# Side-chain replacements in a nanobody against a DUF1318 protein

The target, a DUF1318 domain-containing protein from Betaproteobacteria: MKFKRYALLFACLALPVAAADSAKDSAKDAAKPAINLDIGAPTVIVVKHSLTQRTSRLVRFYEAGEIGLGHDGLIYLRDNSRMSLAKRQIAEKLIDAENPERRALIQALADSNHRRDAEPEIWELMRERWNKQWKSGWWLRDAQGKWSKKP

The starting nanobody (VHH): EVQLLESGGGLVQPGGSLRLSCAASGFTVDDYIMSWVRQAPGKGPEWVSGIPDGSDSTYYADSVKGRFTISRDNSKNTLYLQMNSLRAEDTAVYYCARLLGYHPSRYRLKYYRGQGTLVTVSS

Co-folded model of the target and the binder:
């Protein structure tokens, strides 16, 4: 009776921005809506949760100095010279999953805040937040590609 | 083999209450972000409420805040939606949904859902 299984739909749900509708008439000519990085929109919740779930796997690579935080808010492989093939493959898969979701978070924040024009500004704000969350002793990569430990 | 079975819908007067249930099989509800999505006649789907995995945090669309409560019972692998102070505009088919991810090129969620349960709010 396999056809009696309930339907599984891959559907992109177009969510109304009702959570942001309380911005009201404050959006007159004087100013654009303030950007809320912690907006409770379902798209933002989903992406943030996926990023959070991956953190437990990534932290051991951060502590070992094998993955570091770039100037652009993305993560990068730093030193794989002594990693086994299996460990390096895991690190690369984690990076390949993490970075696209960091970019997707920026898009979700822009859409949820009614500020699709503001992806560069949102990126800057999130880079600052990720840098503040980056722990002492973990590695940073500057715009010139130079690595240093966060003090 | 993922299955979501919604129940508890029916006809109710404005101001009334209903409790929807979603029995899940093929996965553990506490491992996923679970949601309720509704679709009113002639309208597109609308996200109603969500509860992340392993969390007490709950989230609601503005249209239902203060009236609806999402919860789960991990011992029964079941998601619930308590709906109070129902209004005519709450009339819809309500779907239990397991969220899969976010589709950035379309600004849309991906999800699995069941067949739904009809809620009709009418005097």
């Amino acid at each position: 009776m396999k056809f009696k299984r309930y339907a599984l739909l891959f559907a992109c749900l177009a969510l109304p921005v009702a959570a942001a509708d309380s911005a009201k008439d404050s959006a007159k000519d004087a100013a654009k809506p303030a950007i809320n990085l912690d907006i409770g929109a379902p798209t933002v919740i989903v992406v943030k949760h996926s990023l959070t779930q991956r953190t437990s796997r990534l932290v051991r690579f951060y502590e070992a100095g094998e993955i570091g935080l770039g100037h652009d808010g993305l993560i990068y492989l730093r030193d794989n010279s002594r990693m086994s093939l299996a460990k390096r493959q895991i690190a690369e898969k984690l990076i390949d999953a993490e970075n696209p979701e960091r970019r997707a978070l920026i898009q979700a924040l822009a859409d949820s805040n009614h500020r699709r024009d503001a992806e560069p500004e949102i990126w800057e704000l999130m880079r600052e937040r990720w840098n503040k969350q980056w722990k002492s002793g973990w590695w940073l990569r500057d715009a010139q590609g130079k690595w240093s430990k966060k003090p | 083999e993922v299955q979501l079975l919604e129940s508890g819908g029916g006809l109710v007067q404005p101001g009334g209450s209903l409790r929807l249930s979603c029995a899940a099989s093929g996965f553990t509800v506490d491992d996923y972000i679970m949601s309720w999505v509704r679709q009113a006649p002639g309208k597109g789907p609308e996200w109603v409420s969500g509860i992340p995995d392993g969390s007490d945090s709950t989230y609601y669309a503005d249209s239902v805040k203060g009236r609806f409560t999402i919860s789960r019972d991990n011992s029964k692998n079941t998601l619930y939606l308590q709906m109070n102070s129902l209004r005519a505009e709450d009339t819809a088919v309500y779907y239990c949904a397991r969220l899969l991810g976010y589709h950035p090129s379309r600004y849309r969620l991906k999800y699995y859902r069941g067949q739904g349960t009809l809620v009709t709010v009418s005097s």

The site combined two helical stretches of the target with a largely hydrophobic loop near its N-terminus. The binder's CDR1 and CDR2 met the helix carrying V46 and H49. CDR3 reached that helix, the one carrying A104 and Q107, and the loop, which framework residues also touched. Numbering is sequential along each chain and follows no antibody scheme.

All the effects described were computed at the interfaces of predicted structures, and none was measured. Each mutant was compared with the baseline, the best design up to that point.

## Y59F + Y107D + R108I

Binder Y59 lay against target G40 and I45, Y107 against Q107, D111 and R116, and R108 against C12, L13 and A14. Together, the replacements were expected to make little difference, and the baseline stood.

F59 kept the same partners, while in a shifted pose D107 met target V17 and I108 retained only A14. New contacts with target L15, including a backbone hydrogen bond from binder L109, may have offset the losses.

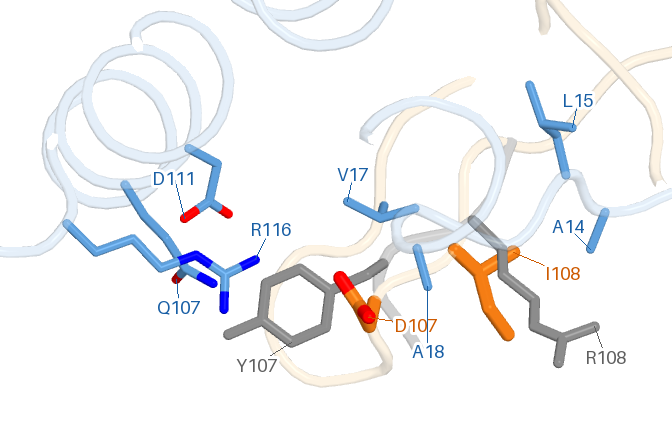
Y107D and R108I, with old side chains in gray, new ones in orange, and target residues including A14, V17 and Q107 in blue. In every panel, a dashed line is a polar contact in that particular model; a bond that most other predictions lack is treated as absent in the text.

## P52T

P52, in CDR2, only grazed target I45. Threonine was expected to help, and this mutant became the baseline.

T52 brushed both I45 and H49 of the target, while two CDR3 contacts with the target loop disappeared. The contacts hardly explain the gain, though removing proline's backbone constraint may have let CDR2 settle more comfortably.

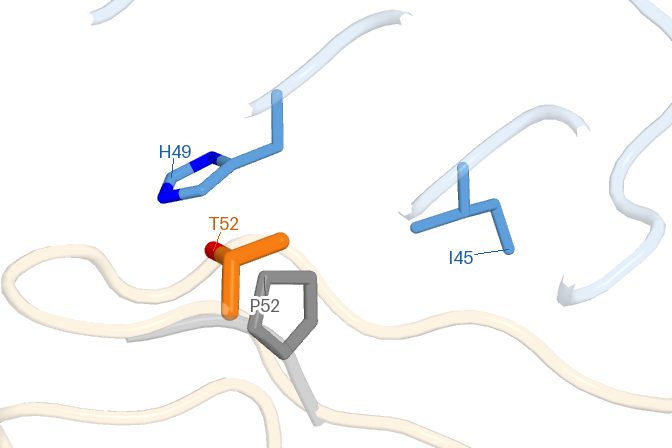
P52T beside target I45 and H49.

## I33H

In CDR1, I33 rested on target V46 and H49. The replacement was expected to hurt badly and was dropped.

The mutant could not be placed on the target with confidence. A polar, flat imidazole was probably a poor substitute for a branched hydrocarbon against the valine.

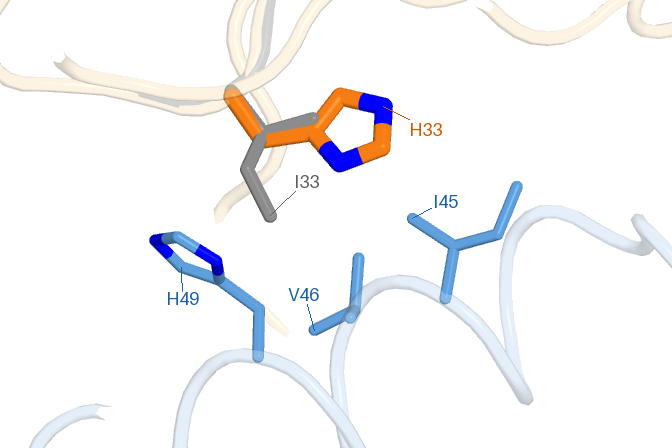
I33H laid onto the baseline pose, with target I45, V46 and H49.

## R108V + K110M + Y112W

Binder R108 hydrogen-bonded to the backbone of target C12 and leaned on L13 and A14. Nearby in CDR3, K110 skimmed target A11, and Y112 contacted L8 and F10. This combination was expected to hurt, so it was not kept.

The pose moved, leaving V108 on target A14, M110 just reaching C12 and L13, and W112 on F10 and A11. Extra hydrophobicity apparently did not ensure a better fit to the loop, but no single replacement could be blamed.

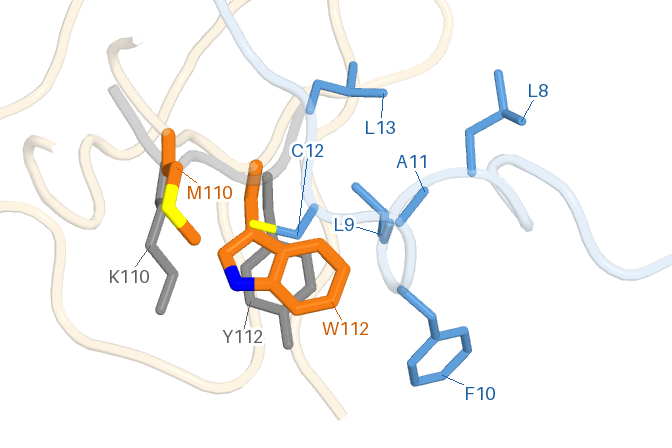
Y112W and K110M along target residues L8 to L13.

## I33E

This replacement put a carboxylate where binder I33 met target V46 and H49. It was expected to hurt severely, and isoleucine stayed.

No reliable pose emerged. Burying a charge against valine is costly, and together with the histidine result this suggested a need for a nonpolar side chain.

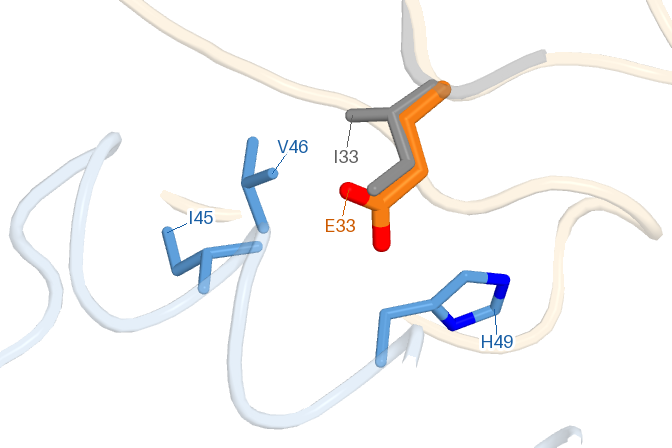
I33E superimposed on the baseline pose, near target I45, V46 and H49.

## H103D

H103, in CDR3, had no consistent contact with the target. Aspartate was expected to help and was carried forward alongside T52.

D103 found no steady partner either, so direct contacts did not account for the result. An effect on CDR3 shape or overall charge was possible.

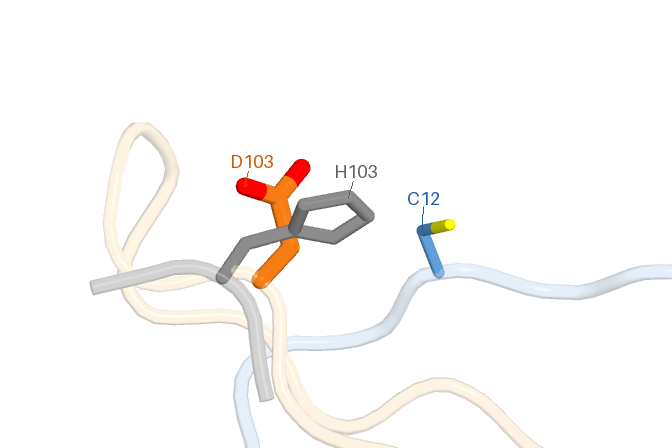
H103D shown with target C12.

## D53Y + L99I + P104S

Binder D53 lay against target H49 and hydrogen-bonded to it. In CDR3, L99 lightly touched target P42 and V46, while P104 sat on A104 and made a backbone hydrogen bond to Q107. The trio was expected to help, and all three entered the baseline.

In an adjusted pose, Y53 made a backbone hydrogen bond to target H49 and covered both H49 and Q53, and binder T52 also settled against H49. I99 pressed on target V46, and S104 kept the bond to Q107 but left A104. Fuller coverage of the H49 helix was a plausible cause, although the replacements were never separated.

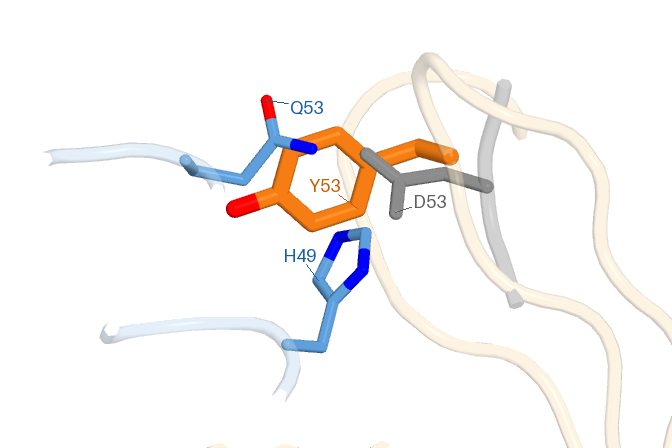
D53Y with target H49 and Q53.

## L109Q

Binder L109 joined two parts of the site: its backbone hydrogen-bonded to that of target L15, and its side chain nestled against P42, T43 and V46. Glutamine was expected to hurt greatly and was discarded.

The prediction gave no trustworthy arrangement of the complex. Since the two side chains are similar in size, the likely problem was a polar amide on a mostly nonpolar patch.

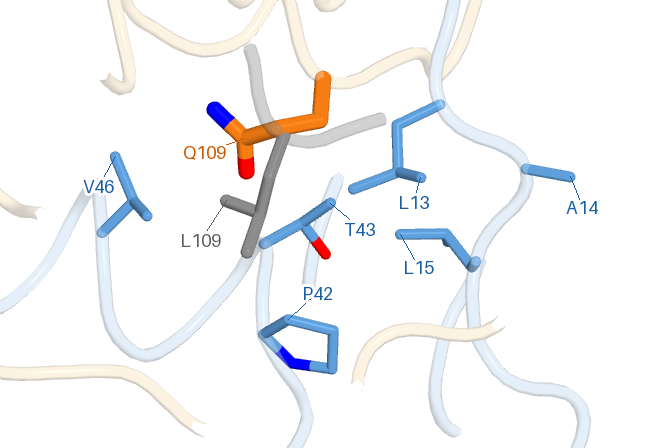
L109Q among target residues including L15, P42, T43 and V46.

## S55K + R108H + L109F

Binder S55 made glancing contact with target H49. R108 now hydrogen-bonded to the backbone of target F10 and lay along F10, A11 and A14, while L109 bridged loop and helix as before. These replacements were expected to hurt substantially, leaving the baseline unchanged.

The pose was too uncertain to assign contacts. Phenylalanine may have been too bulky for the leucine's place, but the other two changes could also have contributed.

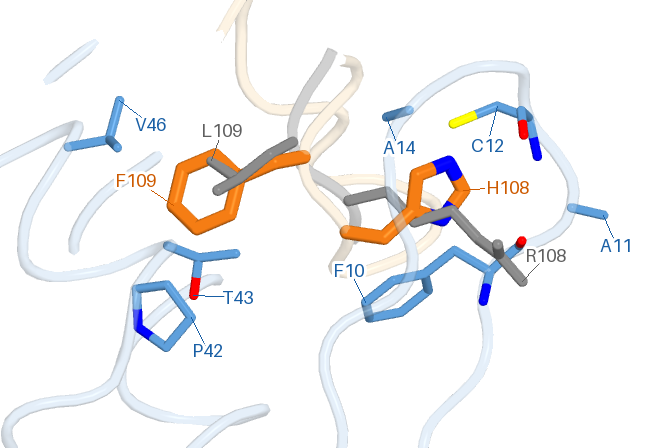
L109F and R108H laid onto the baseline pose, with target residues including F10, A14, P42 and V46.

## R106S

R106, in CDR3, only brushed target F10 and C12. Serine was expected neither to help nor to hurt, and was not adopted.

S106 had no lasting contact, and a shift in pose brought binder Y111 onto target A11. The arginine seemed to contribute little.

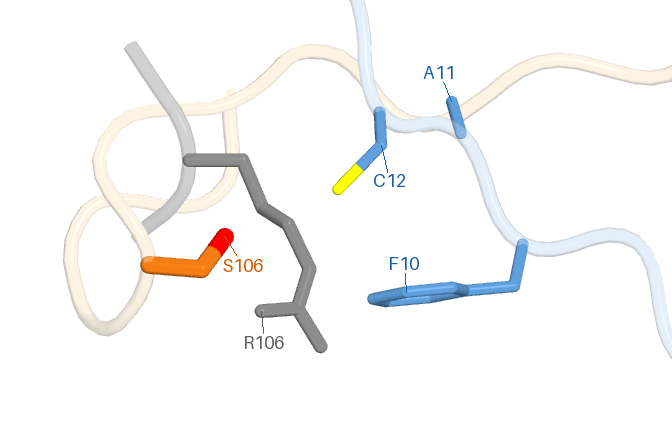
R106S with target F10, A11 and C12.

## R106Y + R108I + Y111L

All three binder residues faced the target loop: R106 at the edge of F10 and C12, R108 along F10, A11 and A14, and Y111 on A14 and L15. Replacing them together was expected to hurt sharply, and the mutant was set aside.

With the binder repositioned, Y106 had no stable partner, I108 held only target A14, and L111 scarcely reached C12. Binder Y102 and S104 also lost their hydrogen bonds to target Q107. Losing the Y111 ring may have mattered, since positions 106 and 108 had tolerated other changes, but it was not tested alone.

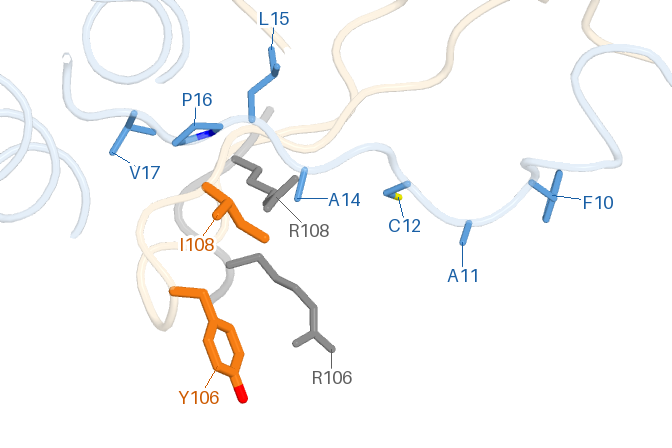
R108I and R106Y with target residues including F10, C12, A14 and L15.

## R106Q

Here glutamine replaced binder R106, with its marginal contacts to target F10 and C12. The expected effect was neutral, so arginine remained.

Q106 made no persistent contact, while binder P45 and R108 met target L13 in an altered pose. As with serine, the positive charge appeared dispensable.

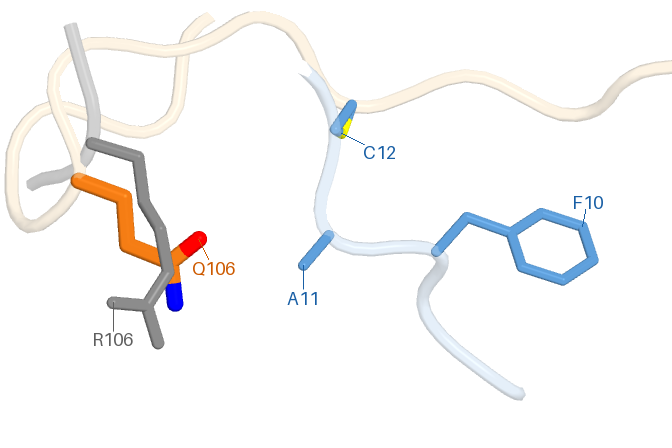
R106Q with target F10, A11 and C12.

## Y102R

Binder Y102 spanned both target helices, contacting T43, V47, A104 and A108 and hydrogen-bonding to Q107. Arginine was expected to hurt a great deal and was rejected.

R102 retained only target V47. The pose changed, bringing binder W47 onto target I45 but costing S104 its bond to Q107. A flexible, charged chain probably could not fill the space among these small side chains as the aromatic ring had.

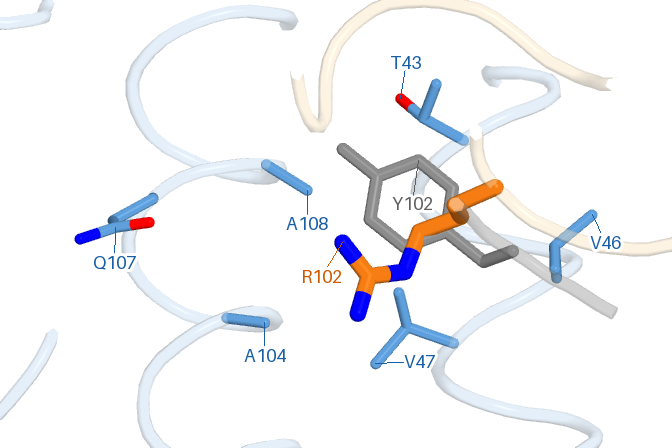
Y102R among target residues including T43, V47, A104, Q107 and A108.

## Y107W

Binder Y107 lay across target Q107, D111 and R116. No appreciable change was expected from tryptophan, and tyrosine was retained.

W107 touched the same residues despite a shift in pose. The larger ring seemed to add nothing on this polar surface, and the earlier mutant containing Y107D also suggested a forgiving position.

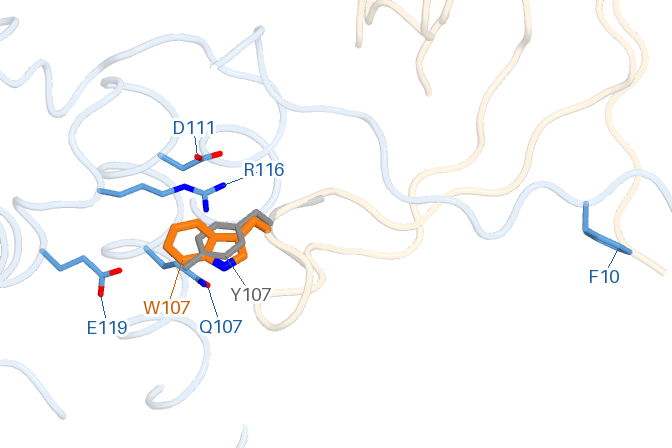
Y107W with target residues including Q107, D111 and R116.

## R108S

Binder R108 ran along target F10, A11 and A14, with a hydrogen bond to the F10 backbone. Shortening it to serine was expected to leave binding much the same, and the baseline held.

S108 made only faint contacts with target F10, A11, C12 and T43, while a change of pose put binder W47 against target I45. The arginine thus looked replaceable, so its loss alone was unlikely to explain the unfavorable combinations above.

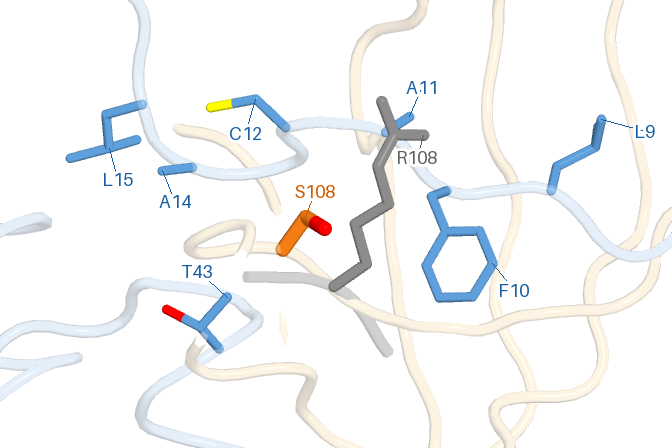
R108S with target residues including F10, A11, C12 and T43.

## The resulting design

The best design overall: EVQLLESGGGLVQPGGSLRLSCAASGFTVDDYIMSWVRQAPGKGPEWVSGITYGSDSTYYADSVKGRFTISRDNSKNTLYLQMNSLRAEDTAVYYCARILGYDSSRYRLKYYRGQGTLVTVSS

It carried P52T + D53Y + L99I + H103D + P104S, a set expected to help greatly relative to the start, and its interface was predicted with confidence.

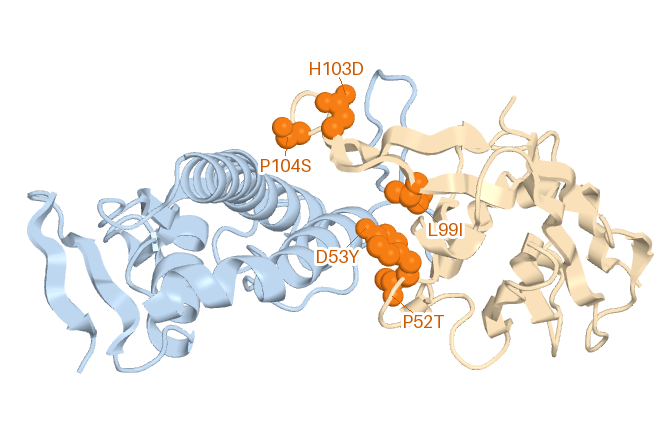
The whole final complex, with the target in pale blue, the binder in pale orange, and side chains that differ from the start as orange spheres.

## What the predictions favored

The predictions favored nonpolar and aromatic side chains against the target helices. The clearest cases were binder I33 on target V46 and H49, L109 on P42, T43 and V46, and Y102 between the helices, with its hydrogen bond to Q107. Polar or charged replacements at these positions were the ones to avoid, and combinations containing L109F or Y111L also fared very poorly.

Elsewhere in the binder, threonine was preferred to proline at 52, and aspartate to histidine at 103. Y53, I99 and S104 were favored as a group, which covered more of the H49 helix. Positions 106, 107 and 108 each tolerated single replacements without gain, whereas changing several loop-facing residues at once was never expected to help.